Review of minibinder variants against a Bacilli nuclease domain protein

The target was the Phage-Barnase-EndoU-ColicinE5/D-RelE like nuclease 3 domain-containing protein from Bacilli.

Target sequence, possibly a single domain of the protein: MELVIKIIGSISEDIKRKLGIKTDINNIIMSDGFIKHLEKRNHQNMYKYLDNVSDIIKNPDYIGVNPREKSASLEYVKLYEDNVLLGIKIDIKKDYFYIAIMHEISNLKLSQRIKNKRLIKFDKK

Starting minibinder, 76 residues: NVYLTDEEIFDLLVEYAVEYFLKNGGDPDDSQMHYAFYFAADRIADEYGEEIDAMEVVDEYFDELKDAVKEELRRQ

Predicted complex (target, then binder):
Amino acid sequence: MELVIKIIGSISEDIKRKLGIKTDINNIIMSDGFIKHLEKRNHQNMYKYLDNVSDIIKNPDYIGVNPREKSASLEYVKLYEDNVLLGIKIDIKKDYFYIAIMHEISNLKLSQRIKNKRLIKFDKK
Amino acid sequence: NVYLTDEEIFDLLVEYAVEYFLKNGGDPDDSQMHYAFYFAADRIADEYGEEIDAMEVVDEYFDELKDAVKEELRRQ
């Protein structure tokens, strides 16, 4: 069964370099499955941030990698009224990154991930 | 009020994702695996409670879940 997908942004070379990501893959896609799941469940009121996904990709406040995974698994965090985390993963066979999850991250958990260098402040100059 | 541990949610995600691929086909690769987990998580919420957010388990344990689903599919 084919996924219905839309390109929603790209991973910059600056971010790849800062996170040690070695791939020529750039595009980030968002699937109809992700959108439908987010709408149906609306967990942590994240559905209202769906229109912000492109902004988070362009202008994250923090970036990092999920250390539990063998393949590239990125974390982008944006501080709105809620702290929004995007989980972005690679699909090498399909030649894209994809939005895997969007959820709130608590101030406590955010602080812990910054302290242990899992997340770093992103300063786009 | 149904309480599921992360381990119970993990096992359900594997079971329901395997059922998804057996019914629908597809390559159990990264993005299609996540698509299967969206269906599994929705099913868990329908069956056990809307407050259960199984996608948090997917976010934390994706590699382990993927390996488990692939292994079970090989046994089929």

Nothing was measured in a lab: every structure was predicted, and every effect was judged by how the model scored the interface.

D53V left predicted affinity about the same as in the starting design. The binder's Asp53, in a loop, had hydrogen-bonded to the target's His43, and valine rested against that histidine instead. Trading a polar contact for a nonpolar one at no apparent cost suggested that the hydrogen bond mattered little. The substitution was not kept.

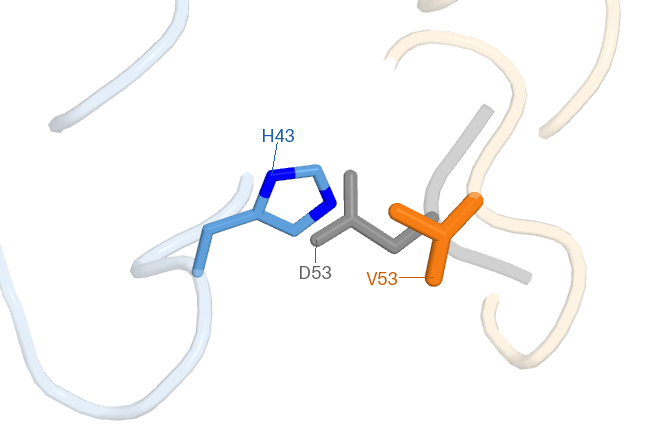
D53V beside target His43, with the old side chain in gray, the new one in orange and the target residue in blue. Throughout, dashed lines are the polar contacts of just the one model drawn; a bond that most other predictions lack is treated as absent in the text.

E64D, in the binder's third helix, was predicted to be harmless but no help. Aspartate kept the salt bridge that glutamate had made with target Arg68, despite being a carbon shorter. A few contacts shifted elsewhere, with binder Met55 reaching target Ile101, for example, but the starting sequence remained the best design so far.

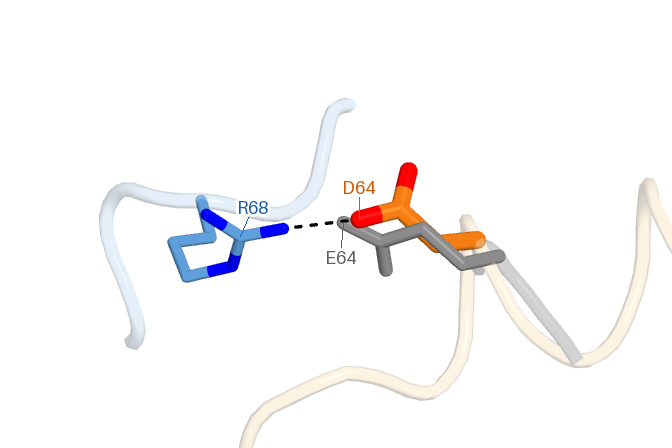
E64D and the target's Arg68.

The A45E/M55A variant was less likely to bind, by the model, and was dropped. Binder Ala45 in the second helix had lain against target Arg41, and binder Met55 in the third against target His37. The variant could not be placed reliably, so its contacts were unknown. Lost methionine packing or crowding by the larger glutamate could each have been responsible.

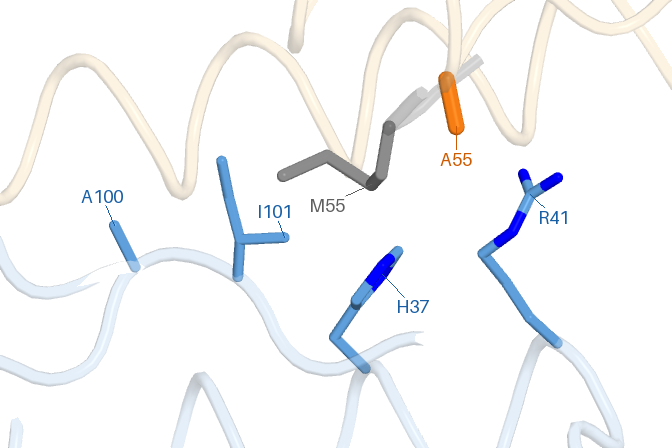
M55A among target His37, Arg41, Ala100 and Ile101.

D29S/D59E was predicted to boost binding. In the binder loop before the second helix, Asp29 had formed a salt bridge with target Lys93; serine instead hydrogen-bonded to target Asp91 and lay against Lys93 and Lys94. Binder Asp30 also ceased to sit near target Asp91, so less crowding of negative charge may have helped. In the third helix, Glu59 kept the aspartate's contact with target Ile101 and, in this structure, avoided target Glu75. Neither substitution was tested alone, and both were carried forward.

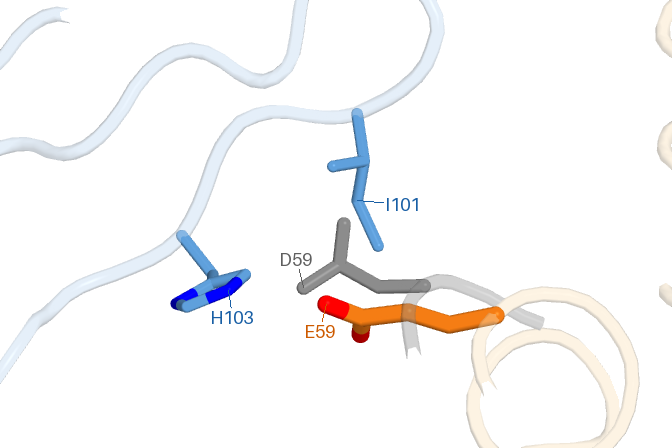
D59E with target Ile101 and His103.

Predicted affinity decreased sharply with D42V, which was rejected. Asp42, in the binder's second helix, had hydrogen-bonded to target His37 and formed a salt bridge with Arg41. A valine side chain can do neither, and its branched shape is a modest fit for a helix. These were plausible causes, although the model found no dependable bound arrangement to inspect.

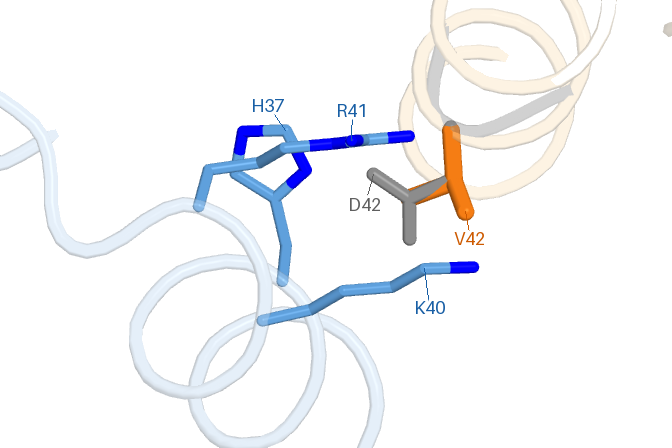
D42V laid onto the earlier design's pose, with target His37, Lys40 and Arg41.

A41S/D46E, both in the binder's second helix, was superior by the score and became the best design so far. Ala41 had only grazed target His37 and Arg41, and serine just brushed His37. Asp46 had paired with target Lys40 and Arg41, whereas glutamate paired with Lys40 alone. Farther away, binder Glu60 regained a backbone hydrogen bond, and Glu64 a salt bridge, to target Arg68. The local contacts did not clearly explain the gain or show which substitution produced it.

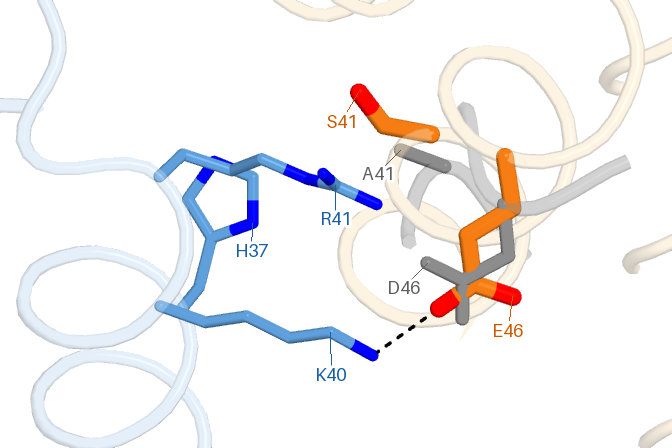
D46E and A41S near target His37, Lys40 and Arg41.

S41K was predicted to be very harmful, so serine stayed. Binder Ser41 had made only glancing contact with target His37, yet with lysine there the model could not settle on a complex. Since alanine and serine were both accommodated, the site may lack room for a long side chain, or a positive charge may be unwelcome near target Arg41.

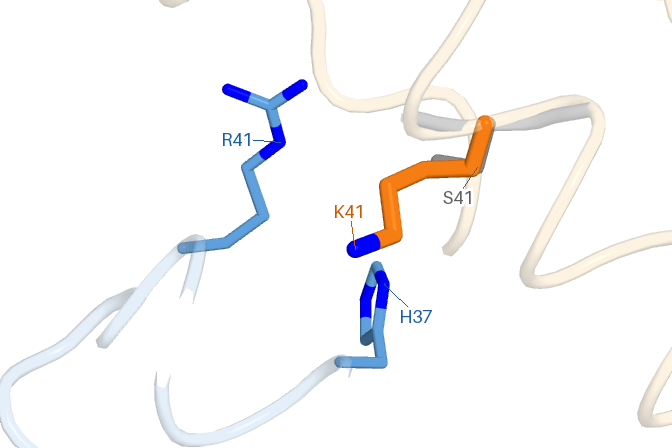
S41K superimposed on the earlier design's pose, beside target His37 and Arg41.

N24S/E60W was inferior by the score and was set aside. Position 24, in the binder's first helix, scarcely reached target Met1 with either side chain. In the third helix, Glu60 had held target Arg68 through a salt bridge and a backbone hydrogen bond, while tryptophan merely leaned on it. Binder Glu64 also lost its bridge to that arginine. Weaker charge pairing seemed the likelier cause, though the substitutions were not separated.

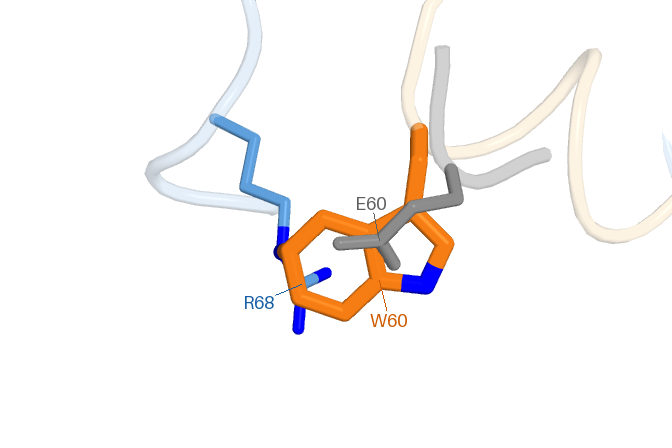
E60W next to target Arg68.

Q32S/E64Q was predicted to diminish binding and was not kept. Gln32, early in the binder's second helix, had hydrogen-bonded to the backbone of target Met1 and touched Leu3 and Lys94; the shorter serine made no lasting contact. Neutral Gln64 likewise let go of target Arg68, which glutamate had held by a salt bridge. The loss of reach, of charge or of both could have mattered.

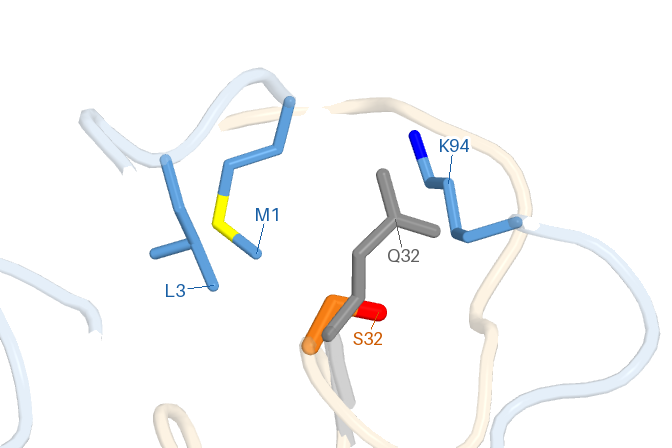
Q32S with target Met1, Leu3 and Lys94.

With Y35E, predicted affinity increased, and the substitution was carried forward. Tyr35, in the binder's second helix, had lain across target Met1, Leu3 and Gly33 and hydrogen-bonded to target Asp32. Glutamate retained the Leu3 contact and hydrogen-bonded to the target's Ser31 instead. A flexible side chain with a well-placed acceptor apparently suited this partly polar patch better than a broad aromatic ring.

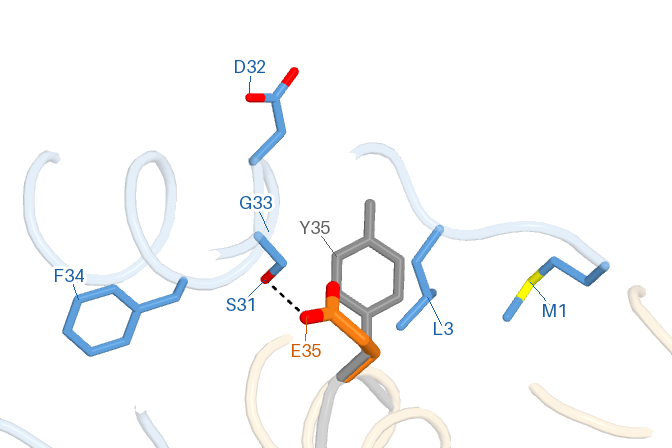
Y35E among target Met1, Leu3, Ser31, Asp32, Gly33 and Phe34.

D42N made the design far less likely to bind, by the model, and was discarded. Binder Asn42 preserved the hydrogen bond to target His37 and even added contact with Lys40, so lost contacts did not explain the drop. Asparagine is nearly the shape of aspartate but neutral, which pointed to a need for negative charge near target Lys40 and Arg41, even though Asp42 formed no salt bridge in the best design so far.

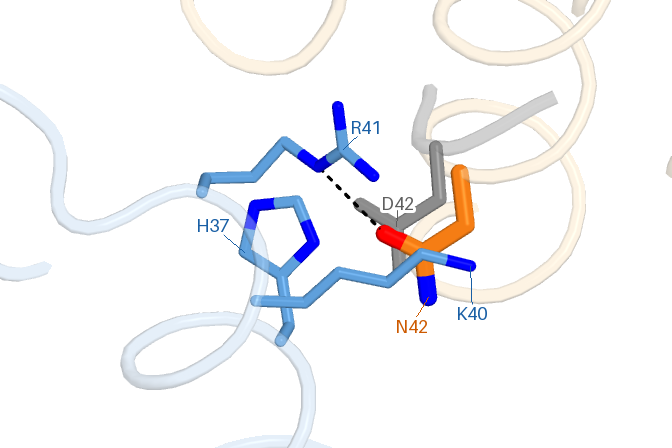
D42N facing target His37, Lys40 and Arg41.

D30K, at the start of the binder's second helix, was predicted to be harmful. Asp30 had touched target Tyr98 and made a backbone hydrogen bond with it. Lysine kept both and added a salt bridge to target Glu69, a hydrogen bond to Ser71 and contacts with Lys89 and Asp91. These additions did not account for the result. One possibility was that aspartate stabilized the beginning of the helix, where negative charge is generally favorable. Asp30 was retained.

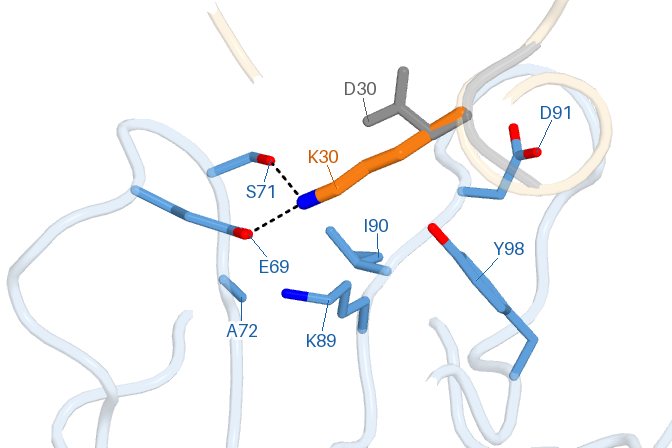
D30K with target Glu69, Ser71, Lys89, Asp91 and Tyr98 among the surrounding residues.

D42N/E50L was far inferior by the score and was rejected. Binder Asn42 again kept the hydrogen bond to target His37. In the loop after the second helix, Leu50 preserved a backbone hydrogen bond to target Arg41 but lost the glutamate's salt bridge to it. Because D42N alone had caused a large drop, the cost of E50L, if any, remained unknown.

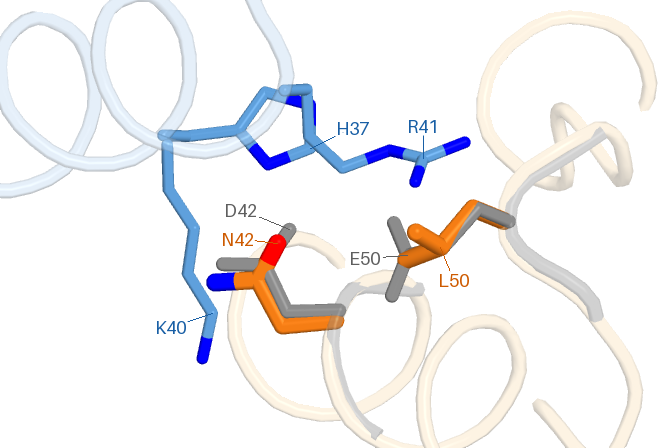
D42N and E50L around target His37, Lys40 and Arg41.

E59L was predicted to diminish binding greatly, and glutamate stayed. Binder Glu59 had rested on target Ile101 and His103 and hydrogen-bonded to the histidine, while leucine touched only Ile101. Binder His34 also lost its hydrogen bond to target Tyr98. The acid's polar interactions seemed to outweigh any repulsion from target Glu75, which lay near it in the best design so far.

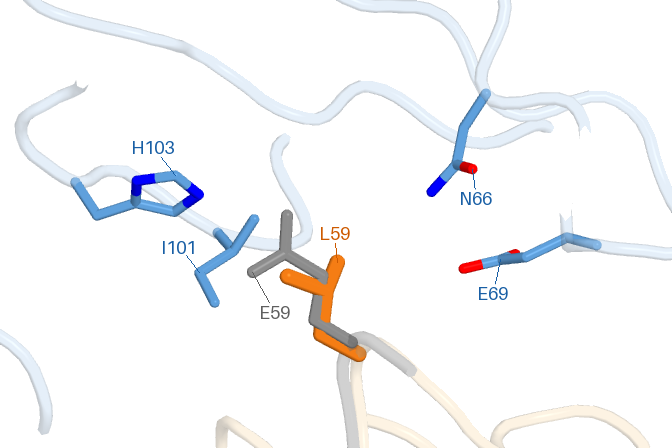
E59L with target Asn66, Glu69, Ile101 and His103.

Predicted affinity decreased steeply for N24Y/S31P, and neither substitution was kept. Binder Tyr24 touched target Met1 as asparagine had. Binder Ser31, in the second helix, had hydrogen-bonded to target Asp91 through both backbone and side chain, and also to Tyr96. Proline stayed against target Asp91, Tyr96 and Tyr98 but lacked the amide hydrogen and hydroxyl for those bonds, and the preceding binder loop lost contacts with target Asp91 and Lys93. Proline was therefore the likelier cause, though it was not tested alone.

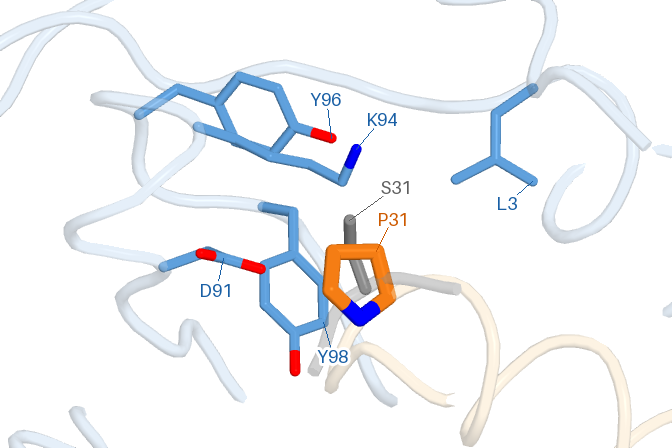
S31P beside target Leu3, Asp91, Lys94, Tyr96 and Tyr98.

The S31R variant was much less likely to bind, by the model, and was dropped. Binder Arg31 kept the backbone hydrogen bond to target Asp91 and a hydrogen bond to Tyr96, but lost serine's side-chain bond to Asp91 and formed no salt bridge in its place. A small hydroxyl in the proper position appeared to count for more than an opposite charge on a long side chain.

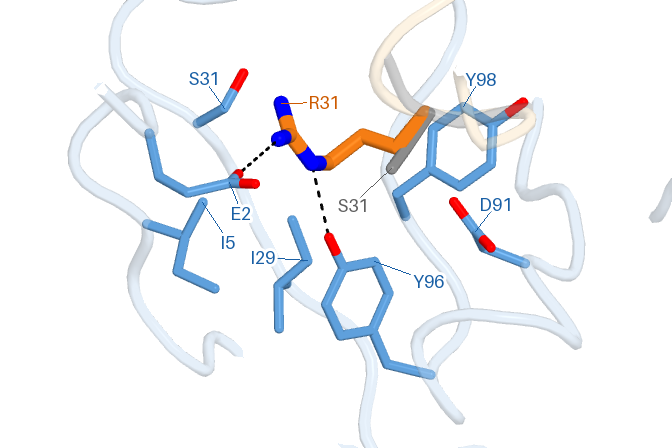
S31R on the binder, with the target's Glu2, Ile5, Ile29, Ser31, Asp91, Tyr96 and Tyr98.

S31I/Q32G was inferior by the score and was not adopted. Binder Ile31 nestled against target Leu3, Tyr96 and Tyr98 and kept the backbone bond to Asp91, but could not replace serine's side-chain hydrogen bonds. Binder Gly32 gave up the glutamine's hold on target Met1 and Leu3 and may have loosened the helix. Either change could have contributed.

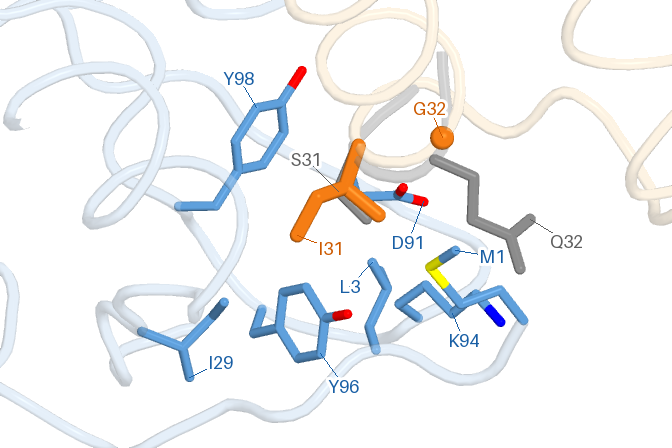
S31I and Q32G near target Met1, Leu3, Asp91, Tyr96 and Tyr98.

H34Y/D42Q, both in the binder's second helix, was predicted to be severely harmful and was rejected. Tyr34 occupied the histidine's place against target Lys89, Tyr98 and Ala100 but lacked its hydrogen bond to Tyr98. Binder Gln42 lost the charge and the bond to target His37, touching Lys40 instead. Given the other neutral replacements of Asp42, that change might have sufficed, leaving the effect of H34Y uncertain.

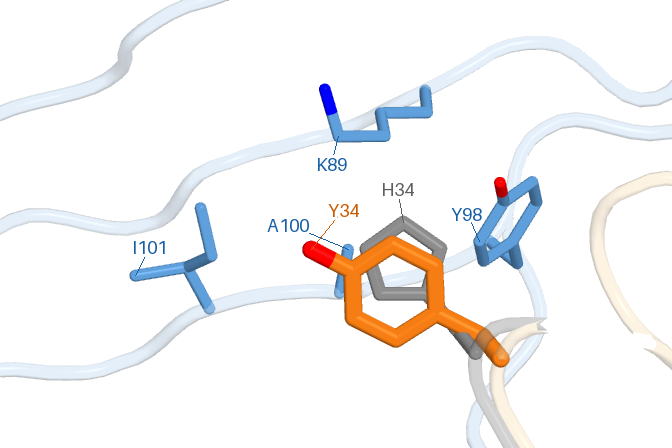
H34Y against target Lys89, Tyr98, Ala100 and Ile101.

E50D made no appreciable difference to predicted affinity. In this binder loop, aspartate reproduced both the backbone hydrogen bond and the salt bridge to target Arg41, suggesting that either acid could reach. The best design so far kept Glu50.

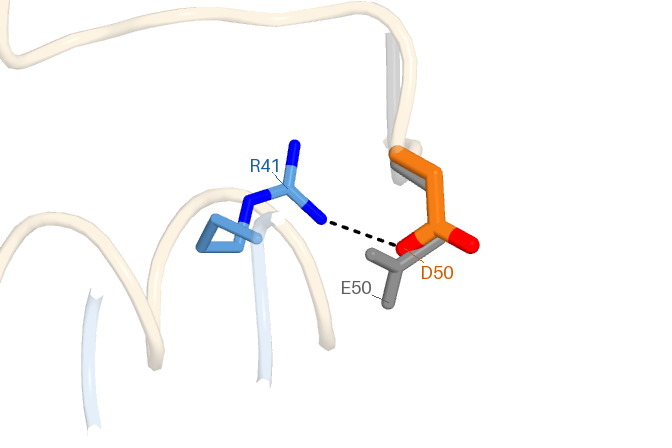
E50D and the target's Arg41.

The best design overall carried D29S/Y35E/A41S/D46E/D59E. By the model, it was far more likely to bind than the starting design, and its interface was predicted with confidence.

Its sequence: NVYLTDEEIFDLLVEYAVEYFLKNGGDPSDSQMHEAFYFASDRIAEEYGEEIDAMEVVEEYFDELKDAVKEELRRQ

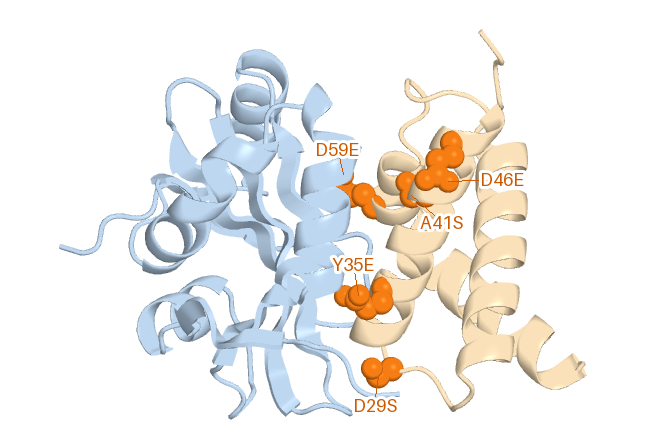
The whole final complex, with the target in pale blue, the binder in pale orange and the side chains that differ from the start as orange spheres.

The predictions favored a binder that presented acids and well-placed hydrogen-bonding groups, mainly along its second helix. The clearest preferences were for Asp42 facing target His37, Lys40 and Arg41, for a small hydroxyl at binder position 31 against target Asp91 and Tyr96, and for glutamate over leucine at position 59 beside target His103. Glutamate was also preferred to tyrosine at binder position 35, and aspartate to lysine at 30. Binder His34 and Tyr38 lay against the target strand around Ala100, though the former was never changed alone and the latter never changed at all.

With less certainty, because they were tested in pairs, the predictions favored the binder's Ser29, Gln32, Glu46, Met55 and Glu60. Either acid served at binder positions 50 and 64, opposite target Arg41 and Arg68, and position 53 tolerated valine. The changes to avoid for predicted binding were neutralizing Asp42, replacing binder Ser31 with proline or a bulky residue, putting lysine in place of the small residue at 41, and making position 59 hydrophobic. Extra contacts alone were a poor guide to what the model favored.